A histidine sits on a strand of the DUF192 domain-containing protein from Syntrophothermus, with loops rich in phenylalanine and tryptophan close by. That patch is the target for a nanobody, a single antibody domain with three binding loops, CDR1 to CDR3. Every structure and binding change described here comes from a computer model, and none is a measurement.

The target sequence: MLVINLTRNQVLAERAVYAGTFWSRFRGWMGKKTAEFGEALLLDPCRSVHTFWMRFPIDVVFVSADGLVVHVIEKMEPFRFSPVVRRAKLVIELPPGVVSRTGTRAGDRLMLQNSGGIFL

The starting nanobody: EVQLVESGGGLVQPGGSLRLSCAASGGTGSVLEWGWFRQAPGKEREFVAAINLGLGLTAYADSVKGRFTISADNSKNTAYLQMNSLKPEDTAVYYCAKLSGNRVGDWGQGTLVTVSS

A model of the two together, with the target as the first chain:
């Protein structure tokens, strides 16, 4: 799945994984030693996240139902939890530094695209 | 969606003990990942303890390590927080939450713990 920042003309991820009904199979970010650029984890529905058993920091992007970035946390350290972001519908977890390198911020418009078409 | 109901709060003297419970209902199957959080008057909600039964992991806030123990009984779909050596600064509303991977989801209503002489 592709995650694209349309506002910045930047690709956030090429290999995003949608974490729907099979949460147990994607616990791999918890316990992972690192995440590579191009990877992402999409949590839907989601308005709050935690990093209690993470081994590396992550960038966190909170997205509304219509694809608008409503909040960003850069380099969220392990052993933390986020506020509840009420305007969010989904959350995108990214390797640390992706938000900074792409200039992604609140107000930006994203597009999520898979082989079946535009997801968001 | 799961409903969470905390119980076991109350008034206790410093140095005392309490055991909180969080019962889950209305979901599809057992809850395997639990968190306890607390919110003191005028403060932000803070993390207390978490358990992941699937991975066999626990985590504790530094302020409660060695005093609090999280556990869960999968057969009763219930999590527990054993609180020993309680201090006045432990006074808060305690909330449980269902965790699902990195997602923090469904929350309980909270149970009040007051530690005062």
């Amino acid at each position: 799945m592709l995650v694209i920042n349309l506002t910045r003309n930047q690709v956030l991820a090429e290999r995003a994984v949608y974490a729907g009904t099979f949460w147990s199979r994607f616990r791999g970010w918890m316990g992972k030693k690192t995440a590579e650029f191009g990877e992402a984890l999409l949590l839907d529905p989601c308005r709050s996240v935690h990093t209690f058993w993470m081994r590396f920091p992550i960038d966190v992007v909170f997205v509304s139902a219509d694809g608008l970035v409503v909040h960003v946390i850069e380099k969220m350290e392990p052993f933390r939890f986020s506020p509840v972001v009420r305007r969010a519908k989904l959350v995108i977890e990214l390797p640390p530094g992706v938000v900074s390198r792409t200039g992604t911020r609140a107000g930006d418009r994203l597009m999520l695209q898979n082989s079946g078409g535009i997801f968001l | 969606e799961v409903q969470l109901v905390e119980s076991g709060g109350g008034l206790v003297q410093p140095g005392g003990s309490l055991r909180l419970s969080c019962a889950a209902s209305g979901g599809t199957g057992s809850v395997l990942e639990w968190g306890w959080f607390r919110q003191a008057p005028g403060k932000e909600r803070e993390f207390v303890a978490a358990i992941n039964l699937g991975l066999g992991l626990t985590a504790y806030a530094d302020s409660v390590k060695g005093r609090f123990t999280i556990s869960a009984d999968n057969s009763k779909n219930t999590a527990y927080l054993q609180m020993n050596s309680l201090k006045p600064e432990d006074t808060a509303v305690y909330y449980c939450a269902k965790l699902s991977g990195n997602r923090v989801g469904d929350w309980g209503q909270g149970t009040l713990v007051t530690v005062s002489s």

Residues are numbered sequentially along each chain, with no antibody numbering scheme. The histidine is the target's H50, and the binder's CDR3 runs along its strand, making backbone hydrogen bonds to H50 and S48. The binder's CDR2 and framework rest on the target's F52, W53 and F81. Each mutant is built from and compared with the best design so far, called the parent sequence.

N102T, in CDR3, is predicted to be strongly favorable for binding. The asparagine hydrogen-bonds to the backbone of the target's H50 and leans on E93. Threonine keeps the backbone pairing with H50, packs against H50 and M54, and forms a hydrogen bond to E93. A short side chain with both a methyl and a hydroxyl seems well suited to this partly greasy, partly charged spot. The mutant becomes the parent sequence.

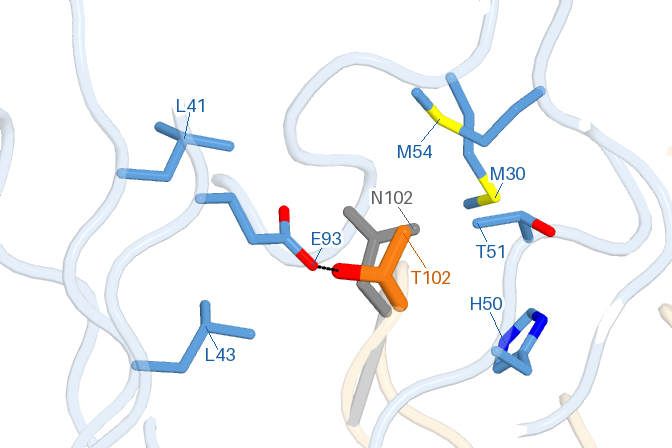
N102T beside the target's H50, M54 and E93, with the old side chain in gray, the new one in orange and target residues in blue. Dashes in these pictures mark polar contacts in a single prediction; the text counts only contacts that most of the models share.

I51V/L99F/G101A probably impairs binding severely, according to the model, which cannot place the mutant on the target with confidence. In the parent, I51 in CDR2 only grazes the target's W53. In CDR3, L99 rests on the target's H50, and G101 makes backbone hydrogen bonds to F26 and H50. A glycine held this close may have no room for even a methyl, though the bulkier phenylalanine could also be responsible. The parent stays.

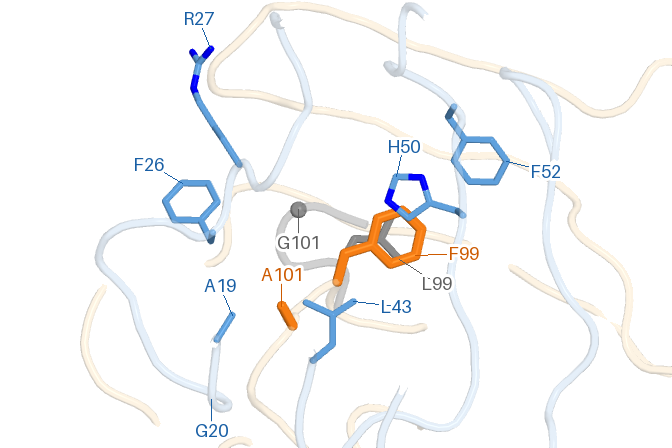
G101A and L99F laid onto the parent's pose, near the target's F26, H50 and F52.

With A50L/R103M/V104L, the binder plausibly binds much worse, and the prediction again offers no reliable pose. The parent's A50, in CDR2, tucks against the target's F52 and W53. Its R103 hydrogen-bonds to the backbone of the target's P45, and V104 pairs with S48 while touching V49, H50 and F81. Methionine lacks arginine's hydrogen-bond donors, and both leucines add bulk where the fit may already be snug. The swaps are discarded.

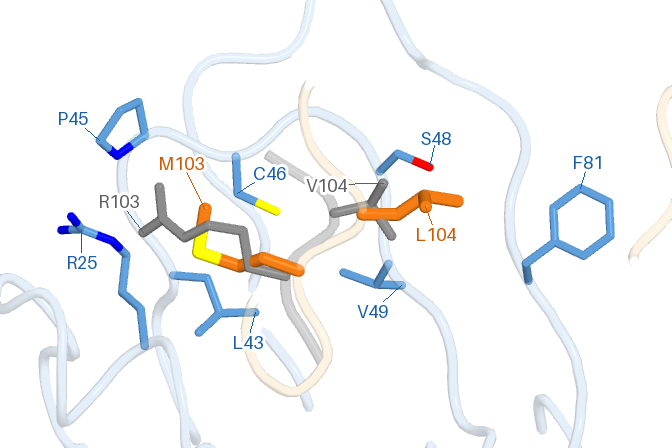
R103M and V104L near the target's P45, C46, S48 and F81.

With T58S, the binder likely ranks alongside the parent sequence in predicted binding. Threonine and serine at this CDR2 position both just brush the target's W53, so the missing methyl appears to matter little. The parent keeps its threonine.

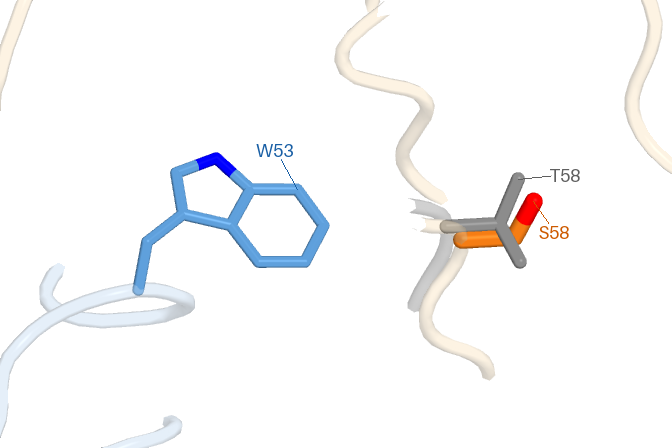
T58S next to the target's W53.

For E33D/N52R/V104I, we'd expect weaker binding than the parent's. D33, in CDR1, remains at the edge of the interface, and I104 keeps the valine's contacts. In CDR2, N52 lies against the target's W53, while the arginine also reaches F26 and M30 and hydrogen-bonds to the F26 backbone. Meanwhile, the binder's G101 loses its backbone pairing with F26, and T102 no longer packs on H50. The new contacts may come at CDR3's expense, and the mutant is dropped.

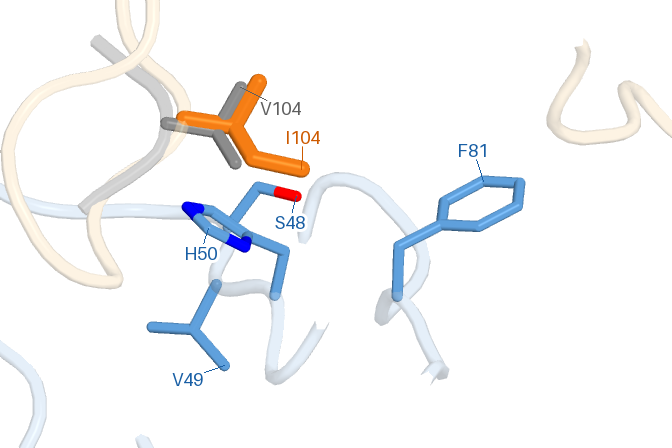
V104I among the target's S48, V49, H50 and F81.

L55F/T58D/G101Q is predicted to be highly unfavorable for binding and yields no trustworthy complex. In the parent's CDR2, L55 lies on the target's W53 and T58 skims it. Glutamine puts a long side chain on position 101, where the backbone hugs the target's F26 and H50. Crowding there is a reasonable guess, though the swaps cannot be separated. None is kept.

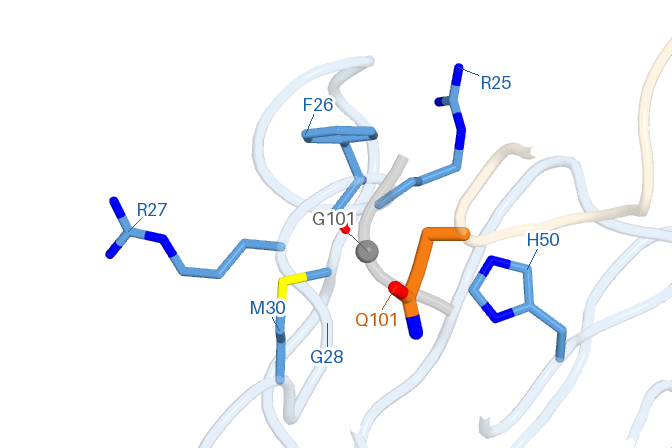
G101Q near the target's F26, R27 and H50.

L32Y/E33D/L55G probably improves binding, the model suggests. In CDR1, L32 has no lasting contact, whereas the tyrosine packs against the target's R25, and an aromatic ring makes a good resting surface for arginine. D33 gives up faint contacts with the target's F26 and M30, and G55 gives up the leucine's packing on W53. The tyrosine is an appealing explanation, but the gain belongs to the set. All three swaps enter the parent sequence.

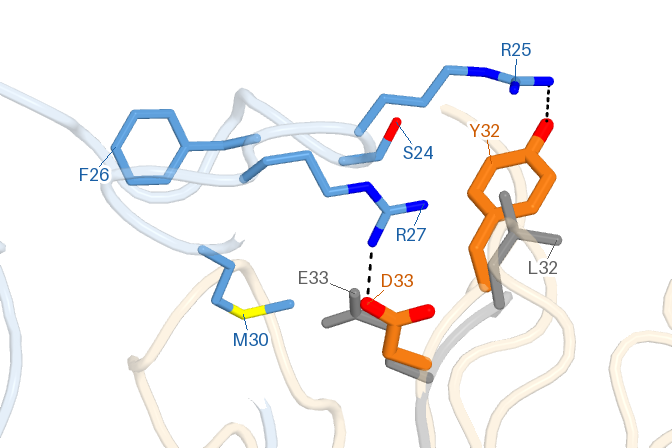
L32Y and E33D beside the target's R25, F26 and M30.

With T102N, the binder plausibly binds worse in the model. Restoring asparagine provides hydrogen bonds to the backbone of the target's W29 and H50, but removes threonine's packing on M30, H50 and M54 and its hydrogen bond to E93. This reversal supports the reading that threonine's mix of packing and polarity fits better. T102 stays.

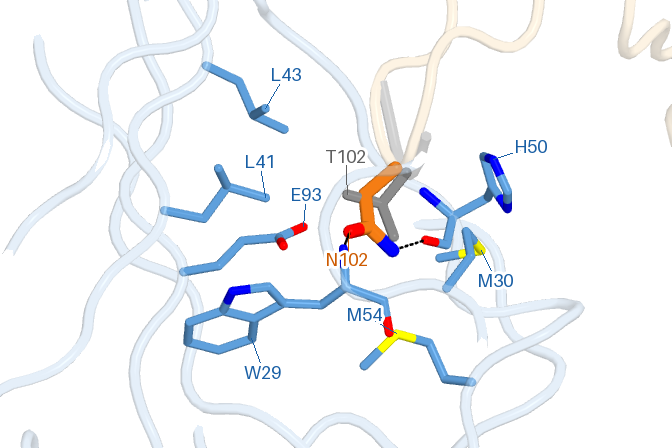
T102N among the target's W29, H50, M54 and E93.

With A50G/I51N/S100N, the binder likely ranks far below the parent in predicted binding. Without its methyl, the binder's position 50 leaves the target's F52 and hardly meets W53, while position 51 stays marginal. In CDR3, S100 only grazes the target's F26, and the asparagine finds a hydrogen bond to the W23 backbone. Elsewhere, the binder's Y32, L99 and V104 lose their packing on R25, H50 and F81, respectively. The fit seems to loosen broadly, and the parent stands.

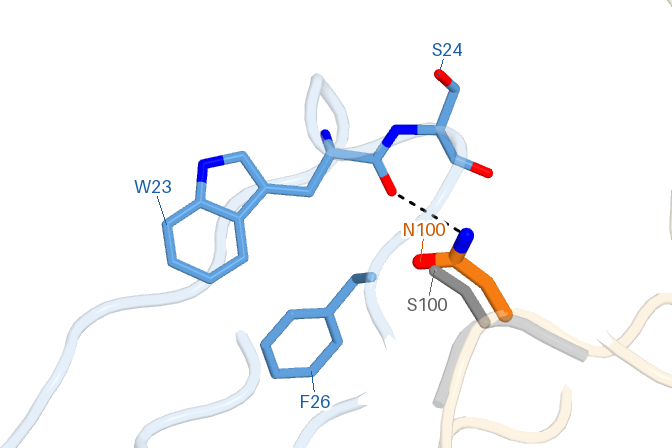
S100N near the target's W23, S24 and F26.

For T28L/G54V/L57G, we'd expect stronger binding than the parent's. Positions 28 in CDR1 and 54 in CDR2 go from no stable contact to light touches, L28 on the target's T21 and S24, and V54 on R27. G57 surrenders most of the leucine's contact with W53. The binder's K98 also gains a hydrogen bond to the backbone of the target's F22. The swapped residues' own contacts hardly explain the gain, so the loops may simply settle better. This mutant is the new parent sequence.

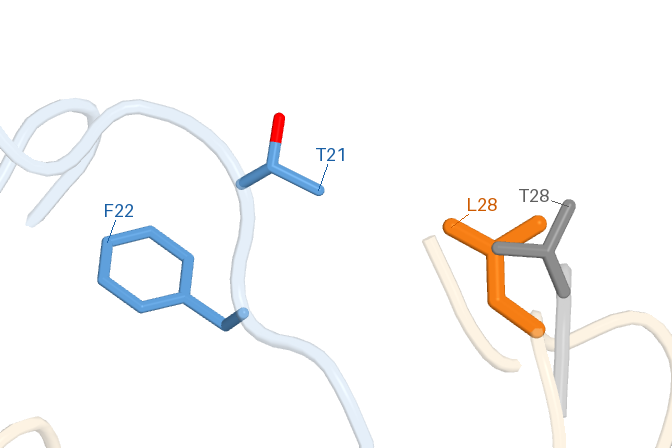
T28L near the target's T21 and F22.

N52R/L99F/R103P is predicted to be very unfavorable for binding, with no dependable placement on the target. The parent's N52 and L99 rest on the target's W53 and H50, and both replacements are larger. R103 packs against the target's F22 and C46 and hydrogen-bonds to the P45 backbone, a bond proline cannot donate. Any of these changes could matter, and none is carried forward.

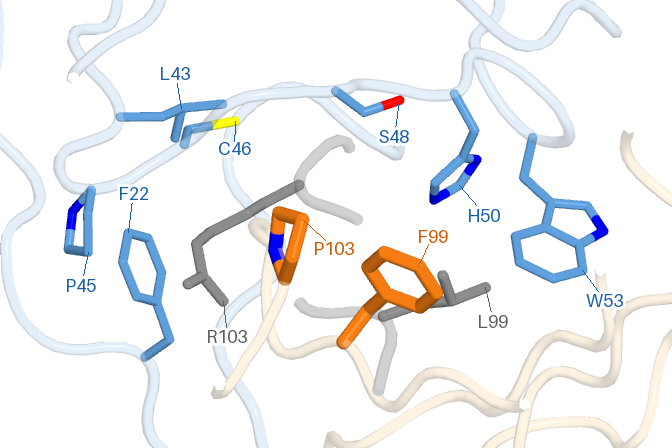
R103P and L99F laid onto the parent's pose, near the target's F22, P45, C46 and H50.

L28I/G57S/L99P probably impairs binding badly, as the model finds no convincing pose. The parent's L28 and G57 make only glancing contacts, which leaves suspicion on L99. Proline there could both remove the packing against the target's H50 and constrain the backbone leading into CDR3's hydrogen bonds. The parent is unchanged.

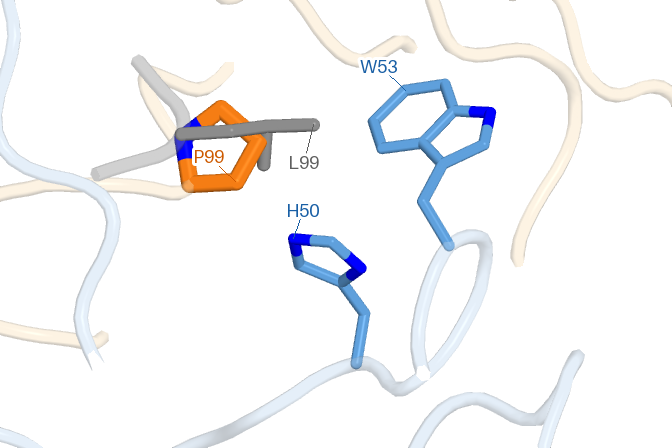
L99P laid onto the parent's pose, near the target's H50 and W53.

With Y32H/G101A/V104L, the binder plausibly binds far worse, and its predicted position is uncertain. Histidine shrinks the ring that now lies on the target's S24 and R25. The other swaps alter residues whose backbones pair with the target's F26 and S48. Both G101A and V104L have appeared in poorly scoring mutants before, but never alone, so the blame stays unassigned. The set is discarded.

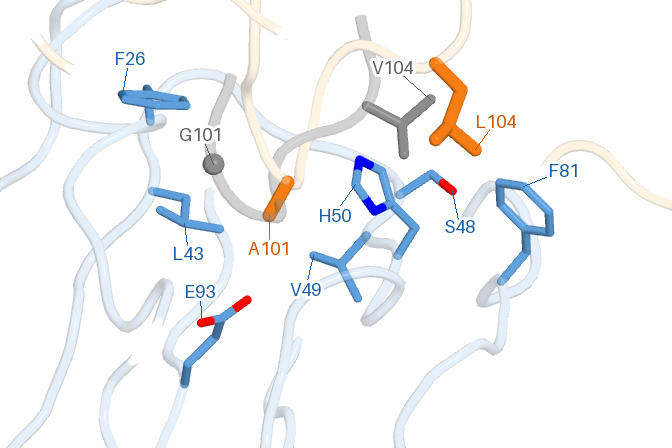
V104L and G101A near the target's F26, S48, V49 and H50.

With S100D/G101P/T102H, the binder likely ranks well below the parent in predicted binding. The pose shifts, and position 100 moves from the target's F22 to W23. P101 packs on the target's F26 and R27 but loses glycine's backbone hydrogen bonds. H102 keeps the bonds to H50 and E93 and reaches further, to residues including W29, L41 and L43, while CDR1 lets go of S24 and R25. A well-connected side chain apparently cannot make up for the disturbed pose, and the parent stays.

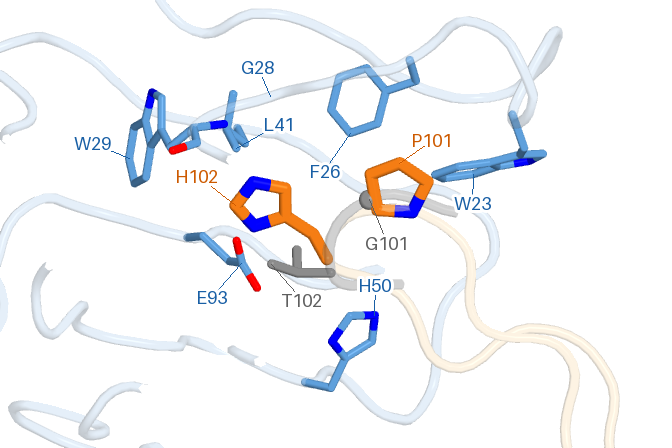
T102H and G101P among the target's F26, W29, H50 and E93.

For Y32R, we'd expect weaker binding than the parent's. Tyrosine packs on the target's S24 and R25, while arginine makes no lasting contact, perhaps because it is flexible and shares R25's positive charge. The binder's S30 also loses its hydrogen bond to S24, and K98 and S100 lose hold of F22. This single swap suggests that the tyrosine helps seat its neighbors, and Y32 is retained.

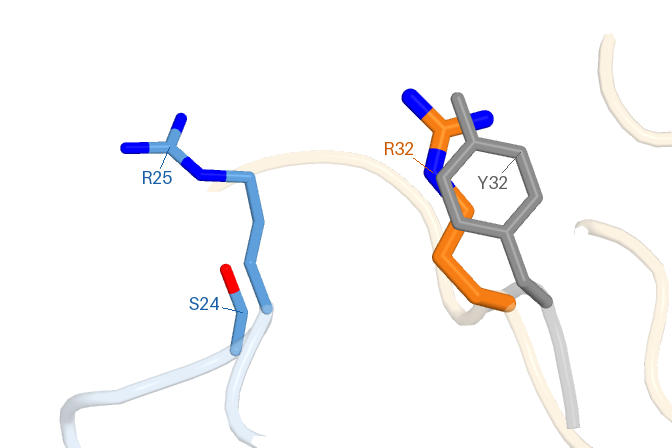
Y32R beside the target's S24 and R25.

V54I/G101Y/T102V is predicted to be deeply unfavorable for binding, and no credible complex emerges. The parent's V54 merely brushes the target's R27. Tyrosine puts a large ring on the closely held position 101, and valine keeps threonine's shape at 102 but lacks the hydroxyl to bond with the target's E93. Either CDR3 swap could account for the drop. The parent holds.

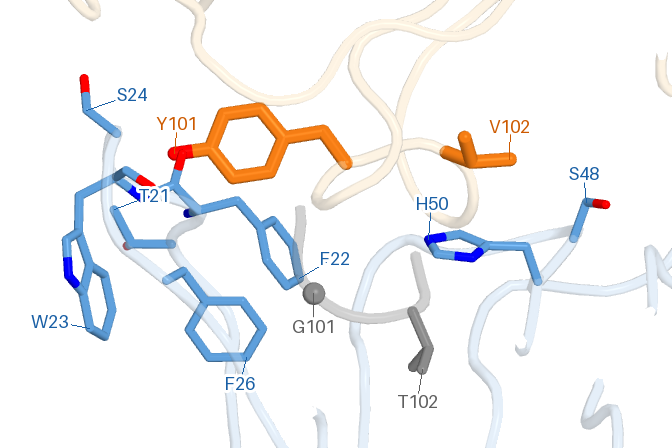
T102V and G101Y laid onto the parent's pose, near the target's F26, S48 and H50.

S100N probably impairs binding, by the model's estimate. The serine packs against the target's F22, whereas asparagine touches F26 and hydrogen-bonds to the W23 backbone. The binder's K98 and R103 also lose contact with F22, and S30 loses its bond to S24. The larger side chain seems to unsettle this target loop, costing more than its new bond returns. Serine stays.

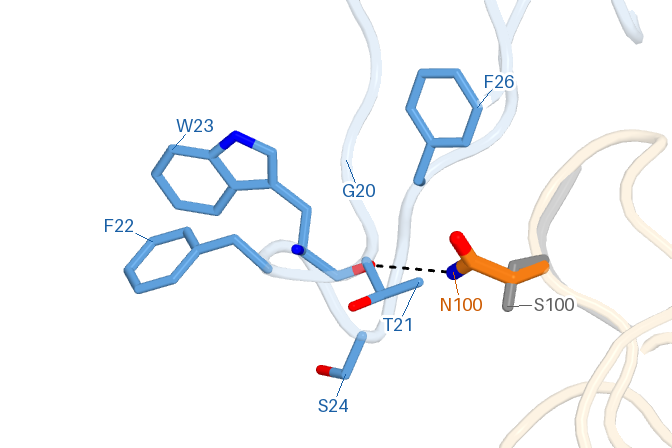
S100N beside the target's F22, W23 and F26.

With S30D/Y32G/A50M, the binder plausibly binds much worse in the prediction. In CDR1, D30 trades a backbone hydrogen bond with the target's S24 for faint touches, and G32 abandons the packing on S24 and R25. The binder's M50 still meets the target's W53 but no longer F52, and K98 loses its bond to F22. Both CDR1 and CDR2 appear to weaken, and the mutant is set aside.

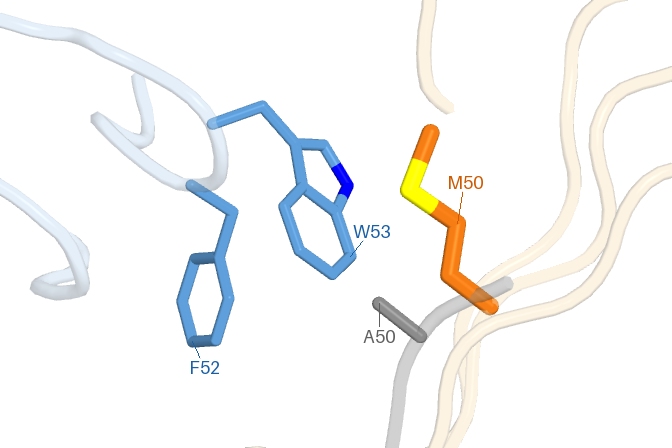
A50M next to the target's F52 and W53.

The best design overall carries T28L/L32Y/E33D/G54V/L55G/L57G/N102T. It has a confidently modeled interface and is predicted to bind far better than the starting nanobody.

Its sequence: EVQLVESGGGLVQPGGSLRLSCAASGGLGSVYDWGWFRQAPGKEREFVAAINLVGGGTAYADSVKGRFTISADNSKNTAYLQMNSLKPEDTAVYYCAKLSGTRVGDWGQGTLVTVSS

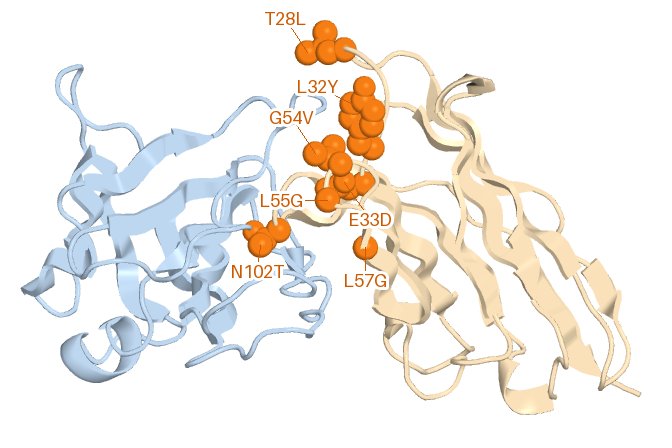
The final complex, with the target in pale blue, the binder in pale orange and side chains that differ from the start as orange spheres.

The predictions favor a binder whose CDR3 lies backbone to backbone with the target's F26, S48 and H50. The best-supported choice is threonine at binder position 102, packing on the target's H50 and M54 and bonding to E93. Around it, the model prefers a small serine at 100 against F22, leucine at 99 on H50, arginine at 103 reaching the P45 backbone, and a compact valine at 104. Every mutant that replaces G101 scores far worse, although that position, like 99, 103 and 104, is only ever changed in combination.

Outside CDR3, the predictions favor tyrosine at binder position 32 against the target's S24 and R25. They also lean toward alanine at binder position 50, beside the target's F52 and W53, with the framework's F37 and F47 continuing the hydrophobic surface to F81. The binder's leucines at 55 and 57 appear dispensable, and serine serves as well as threonine at 58. The changes to avoid are bulk or proline in the closely fitted stretch of CDR3, arginine at position 32, and swaps that win new contacts while disturbing the hold on the target's loop from F22 to F26.